Designing a nanobody against a Parabacteroides DUF6429 protein

How can a binder grip a surface that places several glutamates beside tyrosines, a proline and a valine? Carboxylates are costly to pull away from water, while rings and aliphatic groups favor being covered, so one small interface has to satisfy both kinds of chemistry. This is the problem posed by a site on a DUF6429 domain-containing protein from unclassified Parabacteroides, whose sequence here may represent a single domain. None of these nanobodies has been made or assayed, and all structures and effects on binding are computed predictions.

Target sequence: MKTIDEVKRDLTLILLYLNSWEEQAHVPYRRSWKGYDFDDIDKLIEQEFISGKHTSKSISFYEEGIAKAKELAKEYGIEV

Starting nanobody: EVQLVESGGGLVQAGGSLRLSCVASGITISSKRMAWYRQPPGNERDWVATIYEDKEYYADSVKGRFTVSRDNAKNTLYLQMNSLEPEDTATYYCWDRNSAIWGQGTLVTVSS

Co-folded model of the target and the binder:
Amino acid sequence: MKTIDEVKRDLTLILLYLNSWEEQAHVPYRRSWKGYDFDDIDKLIEQEFISGKHTSKSISFYEEGIAKAKELAKEYGIEV
Amino acid sequence: EVQLVESGGGLVQAGGSLRLSCVASGITISSKRMAWYRQPPGNERDWVATIYEDKEYYADSVKGRFTVSRDNAKNTLYLQMNSLEPEDTATYYCWDRNSAIWGQGTLVTVSS
């Protein structure tokens, strides 16, 4: 059973993915703007799903972060 | 100059195994986030597996069947593919996130 904090973090990762863009053609770089609870962002960085310096306004997805976001979206009934 | 060279692809029957290699030059892979991708015929490249330090990550479609590893002394990345299925047919690429360099790819064909 997931706690409220865990659900918020799941939804944050899903939203980061849904609002993300590809940085360059032919490379699997995917970025998204910050704009979510900084504790959730920090936890997702700690979990190594995303990367980002605290001075940056955006984050970059790791491949496993993209895979996790898609998995979570499906779990929450969101088609991606 | 960074170069990645994949090898080990070929034709294999379903249920079989193959081991792919990716020899790196111009970088030291031990400190890099290295990945395998594959491109099925007529489709986009899909992520397969990542290795970083002593951590391994896998796409759900290959978990339990594929193993990524590296030999730092040989500066070589490996992908051990077991229990191959026809859906695994693709050109397999290794990729270095830091330099954004791809290898040329090695073709794996899994026949039923």

Residues are numbered sequentially along each chain, without an antibody numbering scheme. In the starting model, the binder's Arg33 in CDR1 lies against target Tyr62 and forms a salt bridge with Glu64. In CDR2, Lys55 pairs with target Glu48, and Tyr57 rests on target Glu64. From CDR3, Trp95, Arg97 and Ala100 gather around target Tyr29, with Arg97 also touching target Tyr62 and hydrogen bonding to the backbone of Phe61.

The binder's framework takes part too. Its Tyr37 and Trp102 cover target Pro28 and hydrogen bond to target Glu63 and the His26 backbone, respectively, while its Trp47 lies along the target's helical Glu63, Glu64 and Ala67. Each variant is built from the best design so far, called the reference, and compared with it. The starting nanobody is the first reference.

What happens when CDR2 receives Lys55Met and Tyr57Ile? The pair is predicted to destabilize the complex greatly. Lys55 offers a charge to target Glu48 and Tyr57 covers target Glu64, whereas the variant cannot be placed reliably on the target. Two nonpolar side chains are plausibly poor neighbors for these carboxylates, though their separate effects are unknown.

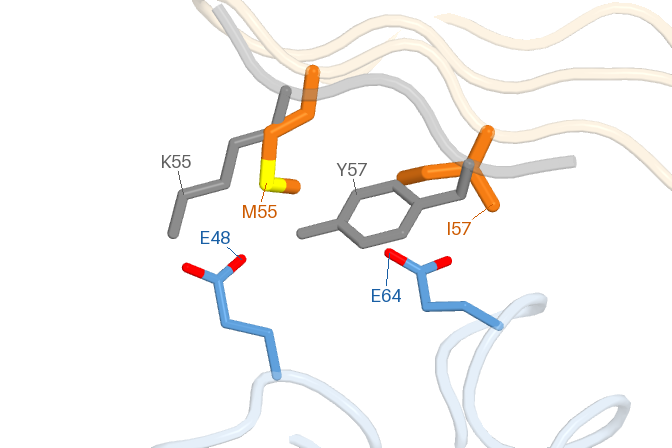
Lys55Met and Tyr57Ile, with old side chains in gray, new ones in orange and target Glu48 and Glu64 in blue. These views use one predicted model apiece and draw its polar contacts as dashes; the text counts only contacts that most of the models share.

How does the binder fare with Ala35Val in CDR1 and Lys55Arg in CDR2? These mutations are predicted to be tolerated, with no clear change, and the reference stays. Valine, like alanine, only grazes target Glu63. Arginine preserves the positive charge and the salt bridge to target Glu48, so the interface chemistry is much the same.

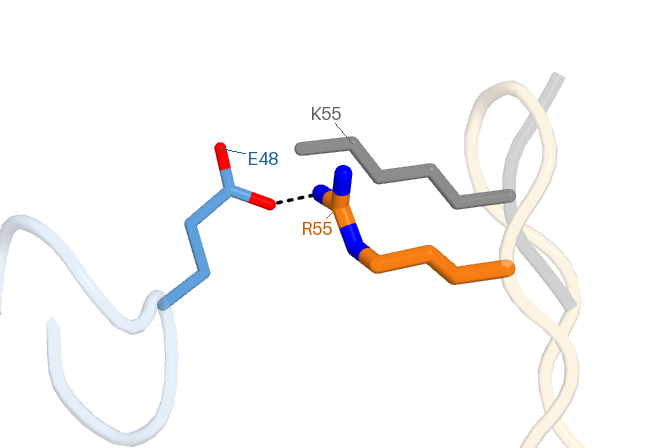
Lys55Arg beside target Glu48.

What follows from Arg33Leu in CDR1 together with Tyr57Arg in CDR2? The combination is predicted to be severely damaging. Leucine cannot reproduce the salt bridge from Arg33 to target Glu64, the ring resting on that glutamate is also gone, and no dependable binding geometry emerges. Adding an arginine at 57 evidently does not make up for these losses.

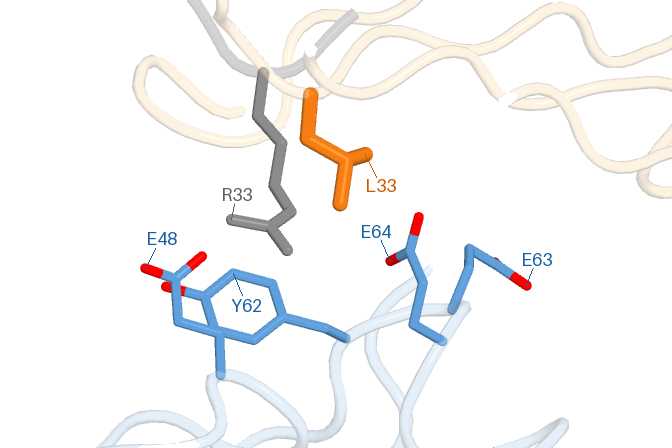
Arg33Leu with target Glu48, Tyr62, Glu63 and Glu64.

What if the same positions take Arg33Gly and Tyr57Leu? A large destabilization is predicted. Glycine has no side chain to reach target Tyr62 or Glu64, and leucine offers that glutamate nothing polar. The variant's placement is uncertain, so this explanation rests on the contacts it gives up.

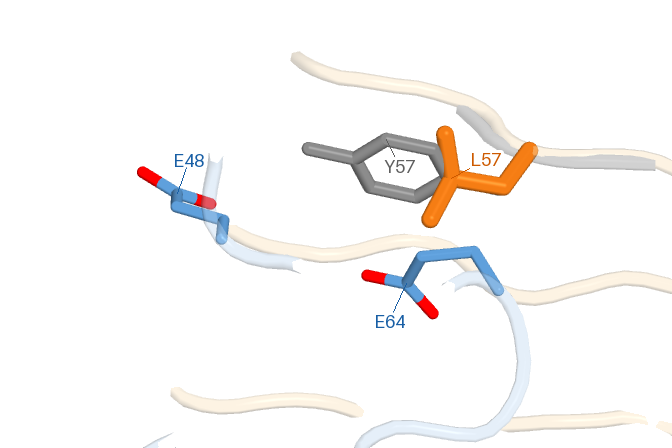
Tyr57Leu overlaid on the reference pose, near target Glu48 and Glu64.

How do Arg33Thr in CDR1 and Ala100Leu in CDR3 affect the complex? They are predicted to destabilize it sharply. Leucine could in principle cover more of target Tyr29 than alanine does, but threonine is short and uncharged, a poor substitute in the salt bridge to target Glu64. Without a trustworthy bound structure, the leucine cannot be judged separately.

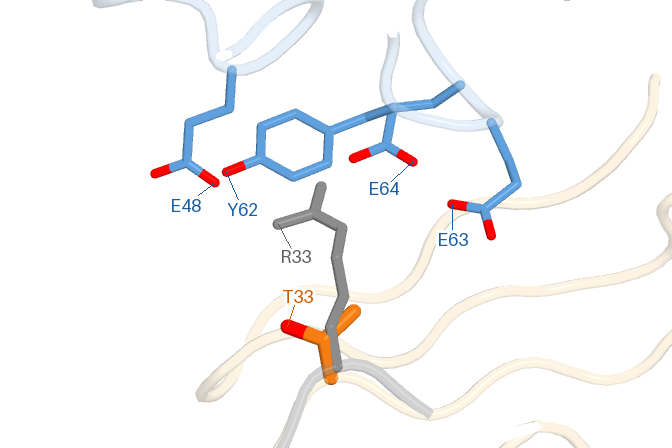
Arg33Thr overlaid on the reference pose, with target Glu48, Tyr62, Glu63 and Glu64.

What is the effect of Arg33Phe with the CDR2 mutation Tyr52His? This variant is predicted to be highly damaging, and its position on the target is unresolved. Phenylalanine might lie against target Tyr62 but cannot pair with the charge of Glu64. The binder's Tyr52 only brushes target Glu48, which makes position 33 the likelier cause without proving it.

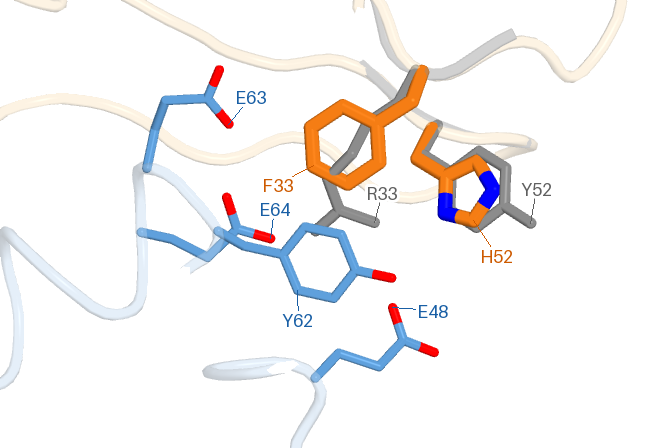
Arg33Phe and Tyr52His on the reference pose, with target Glu48, Tyr62, Glu63 and Glu64.

What comes of combining Arg33Gln in CDR1 with Arg97Trp in CDR3? The complex is predicted to be strongly destabilized. Glutamine can hydrogen bond but has no charge for target Glu64. Tryptophan brings a rigid ring where the flexible Arg97 fits against target Tyr29 and Tyr62 and reaches the Phe61 backbone. Either change could explain why no convincing complex is found.

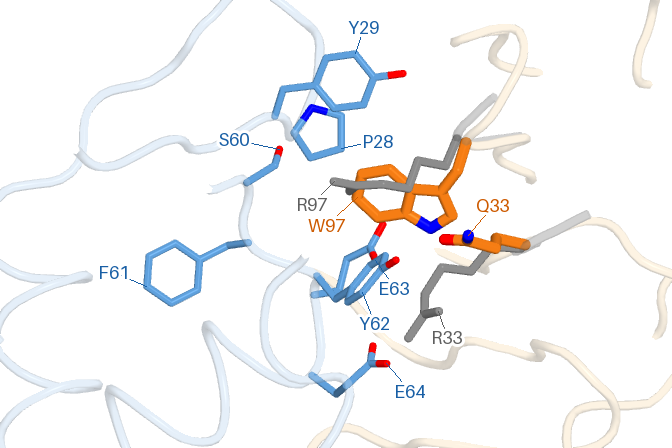
Arg33Gln and Arg97Trp on the reference pose, with target residues including Tyr29, Phe61, Tyr62 and Glu64.

And if those positions receive Arg33Ser and Arg97Lys? Severe damage is predicted, with no reliable bound arrangement. Serine gives up the reach and charge that engage target Tyr62 and Glu64. Lysine stays positive but lacks arginine's flat guanidinium group, which may matter for lying against the target's tyrosines while donating a hydrogen bond.

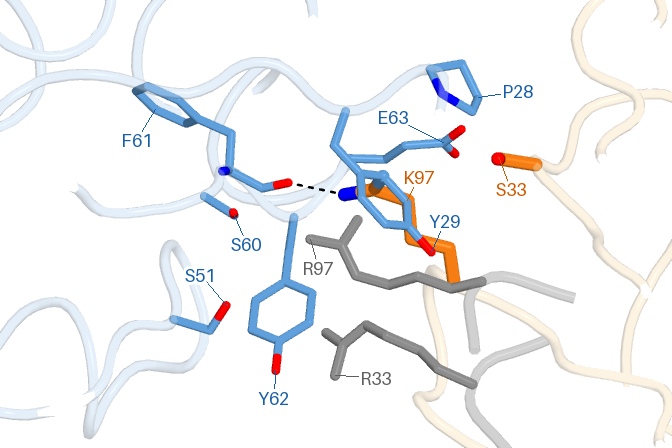
Arg33Ser and Arg97Lys among target residues including Tyr29, Ser60, Phe61, Tyr62 and Glu63.

What do Lys55Arg in CDR2 and Ala100His in CDR3 do together? They are predicted to stabilize the complex, and both enter the new reference. Arg55 keeps the salt bridge to target Glu48, while His100 covers target Val27 as well as the Tyr29 that alanine touches. Target Glu63 also changes partners: it loses the binder's Tyr37 but gains salt bridges from Arg33 and Arg97 and a hydrogen bond from Thr50.

Broader packing and better charge pairing may both contribute. Lys55Arg also appears in the earlier neutral variant, which points toward His100, although neither mutation is examined alone.

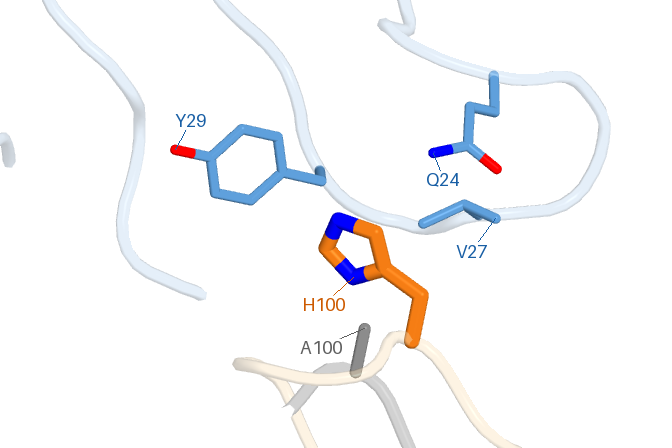
Ala100His with target Gln24, Val27 and Tyr29.

How does this reference respond to Thr50Asn in CDR2 and His100Ile in CDR3? The mutations are predicted to be damaging and are not kept. Asn50 hydrogen bonds to target Glu64 as well as Glu63, but Ile100 holds only target Val27 and loses Tyr29. Target Glu63 returns to the binder's Tyr37 and gives up its salt bridges with Arg33 and Arg97. The added hydrogen bond apparently does not repay the lost packing and charge pairing.

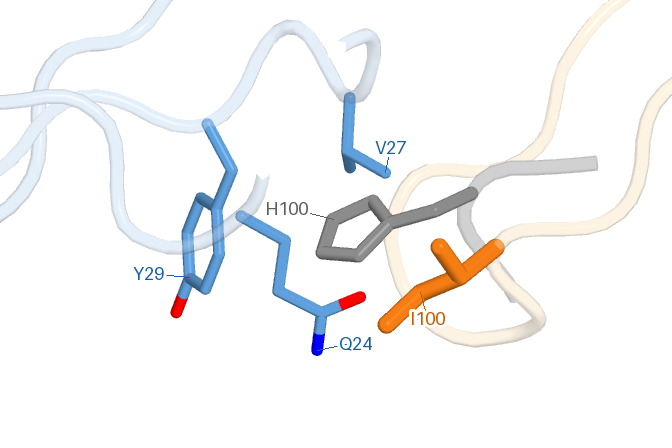
His100Ile with target Gln24, Val27 and Tyr29.

What results from Arg33Glu in CDR1 and Arg55Trp in CDR2? They are predicted to destabilize the complex severely, leaving its geometry undefined. Arg33 pairs with target Glu63 and Glu64 in this reference, so a glutamate there would probably be repelled. Tryptophan also removes the positive partner of target Glu48.

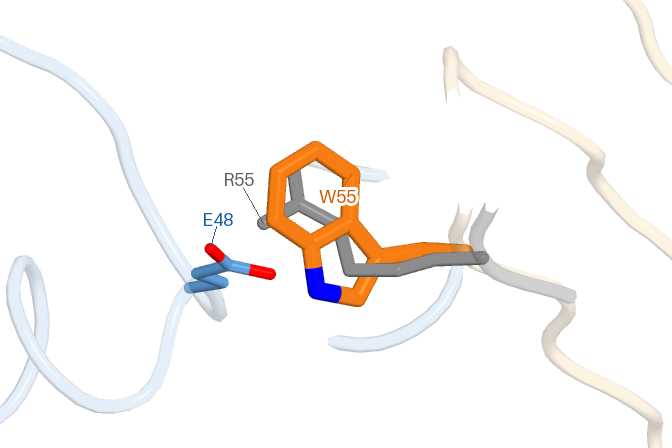
Arg55Trp overlaid on the reference pose, beside target Glu48.

What about Ala35Val in CDR1 with Tyr57Lys in CDR2? This pair is predicted to be advantageous, and the variant becomes the reference. Val35 presses against target Glu63, where alanine makes no lasting contact. Lys57 trades tyrosine's hydrogen bond to target Glu48 and its packing on Glu64 for a salt bridge with Glu64, and the binder's Trp95 now also reaches target Val27.

A closer fit and an added positive charge are both reasonable explanations. The earlier Tyr57Arg variant also puts a positive charge here but lacks Arg33, so any benefit may depend on keeping that residue.

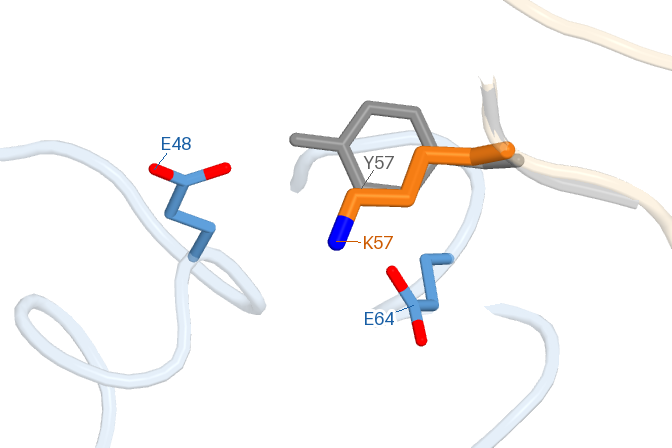
Tyr57Lys with target Glu48 and Glu64.

Where do Arg33Val and Arg55Lys leave the design? The predicted effect is highly damaging, and the binder has no well-defined position. Lysine at 55 pairs with target Glu48 in the starting model, so suspicion falls mainly on valine, which cannot replace the salt bridge from Arg33 to target Glu63 and may fall short of Tyr62.

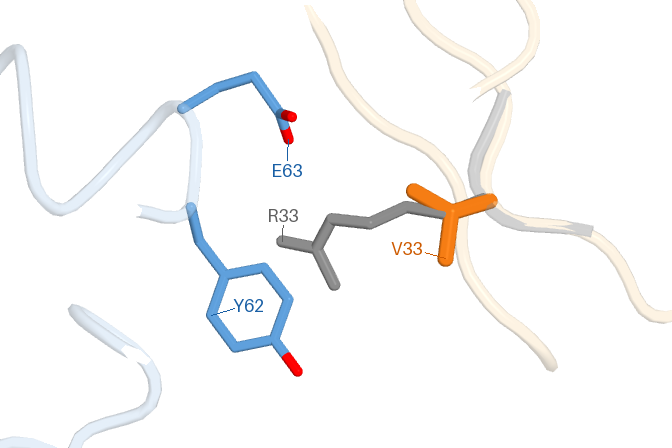
Arg33Val on the reference pose, with target Tyr62 and Glu63.

How do Arg33Lys and Arg55Gly compare with the reference? They are predicted to destabilize the complex greatly, and no credible interface emerges. Lysine retains a charge for target Glu63 but may lie less well against Tyr62, while glycine removes the salt bridge from position 55 to target Glu48. Because the mutations come together, whether lysine alone could serve at 33 remains open.

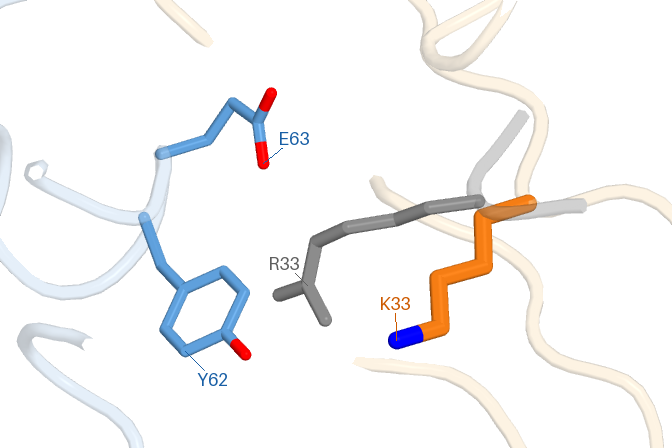
Arg33Lys with target Tyr62 and Glu63.

What happens with Arg33Met in CDR1 and Arg97Thr in CDR3? Heavy damage is predicted, with the bound orientation left in doubt. Both arginines pair with target Glu63, and neither replacement is charged. Threonine is also probably too short to reproduce the hydrogen bonds from Arg97 to target Ser60 and the Phe61 backbone, or its contact with Tyr29 and Tyr62.

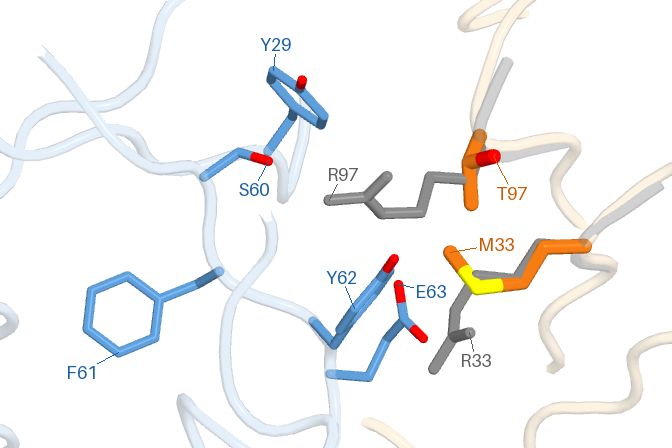
Arg33Met and Arg97Thr on the reference pose, with target Tyr29, Ser60, Phe61, Tyr62 and Glu63.

What is the outcome of Arg55Asn in CDR2 with Arg97Lys in CDR3? The complex is predicted to be strongly destabilized, and it cannot be modelled with confidence even though Arg33 remains. Asparagine cannot form the salt bridge to target Glu48, and lysine may be unable to engage target Ser60, Phe61 and Glu63 at once as arginine does.

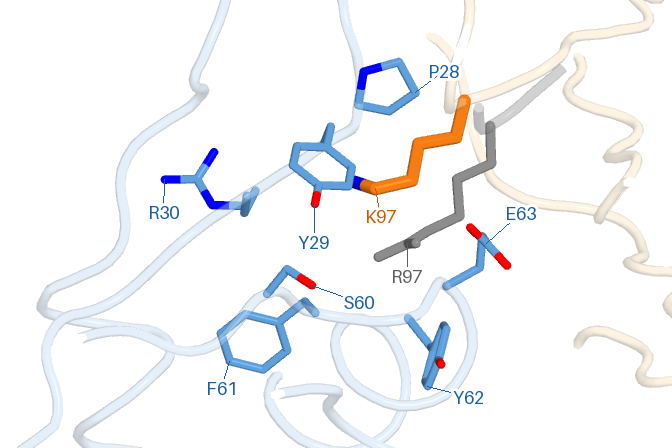
Arg97Lys on the reference pose, with target residues including Tyr29, Ser60, Phe61, Tyr62 and Glu63.

How does the binder fare with Lys32His in CDR1 and Thr50Ser in CDR2? The mutations are predicted to stabilize the complex, and both are kept. Neither lysine nor histidine at 32 makes a persistent contact with the target, and serine hydrogen bonds to target Glu63 just as threonine does. These contacts do not explain the gain.

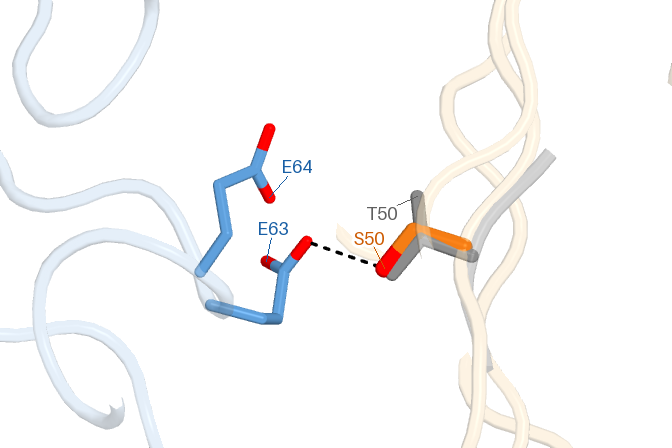
Thr50Ser with target Glu63 and Glu64.

This last variant is the best design overall, and its complex is predicted to be far more stable than the starting one. It carries Lys32His, Ala35Val, Thr50Ser, Lys55Arg, Tyr57Lys and Ala100His. In its confidently modelled interface, Arg33 pairs with target Glu63 and Glu64, while Lys57 lies against target Glu64 and joins Arg55 in pairing with target Glu48.

Final nanobody: EVQLVESGGGLVQAGGSLRLSCVASGITISSHRMVWYRQPPGNERDWVASIYEDREKYADSVKGRFTVSRDNAKNTLYLQMNSLEPEDTATYYCWDRNSHIWGQGTLVTVSS

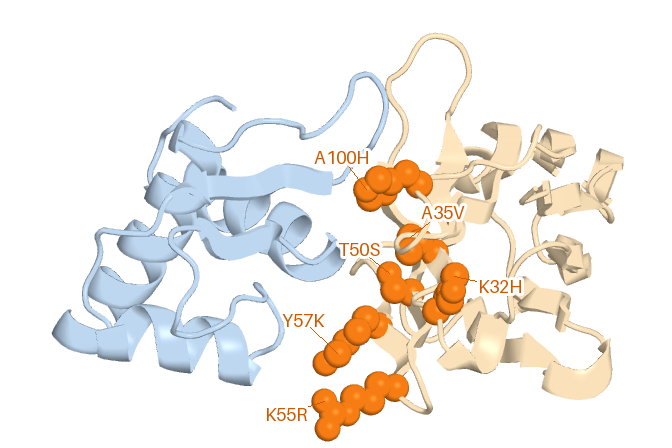
The whole final complex, with the target in pale blue, the binder in pale orange and side chains that differ from the start as orange spheres.

The predictions favor a binder that meets this target's glutamates with long, positive side chains. Arginines at binder positions 33 and 97 appear central, since they pair with target Glu63 while lying against its neighboring tyrosine. Arginine or lysine at 55 and lysine at 57 suit the region around target Glu48 and Glu64. Close to target Glu63, the favored designs have valine at 35 and a small hydroxyl side chain at 50.

For the target's Val27, Pro28 and Tyr29, the predictions favor rings: histidine at binder position 100, alongside Tyr37, Trp95 and Trp102. Those last three, like Trp47 on the target helix, are never varied, so their importance is inferred from contacts alone. The changes to avoid, all seen within paired mutations, are replacing Arg33 or Arg97, removing the positive charge at 55, placing an aliphatic side chain at 57, and gaining a hydrogen bond at the expense of packing on target Tyr29 and the salt bridges to Glu63.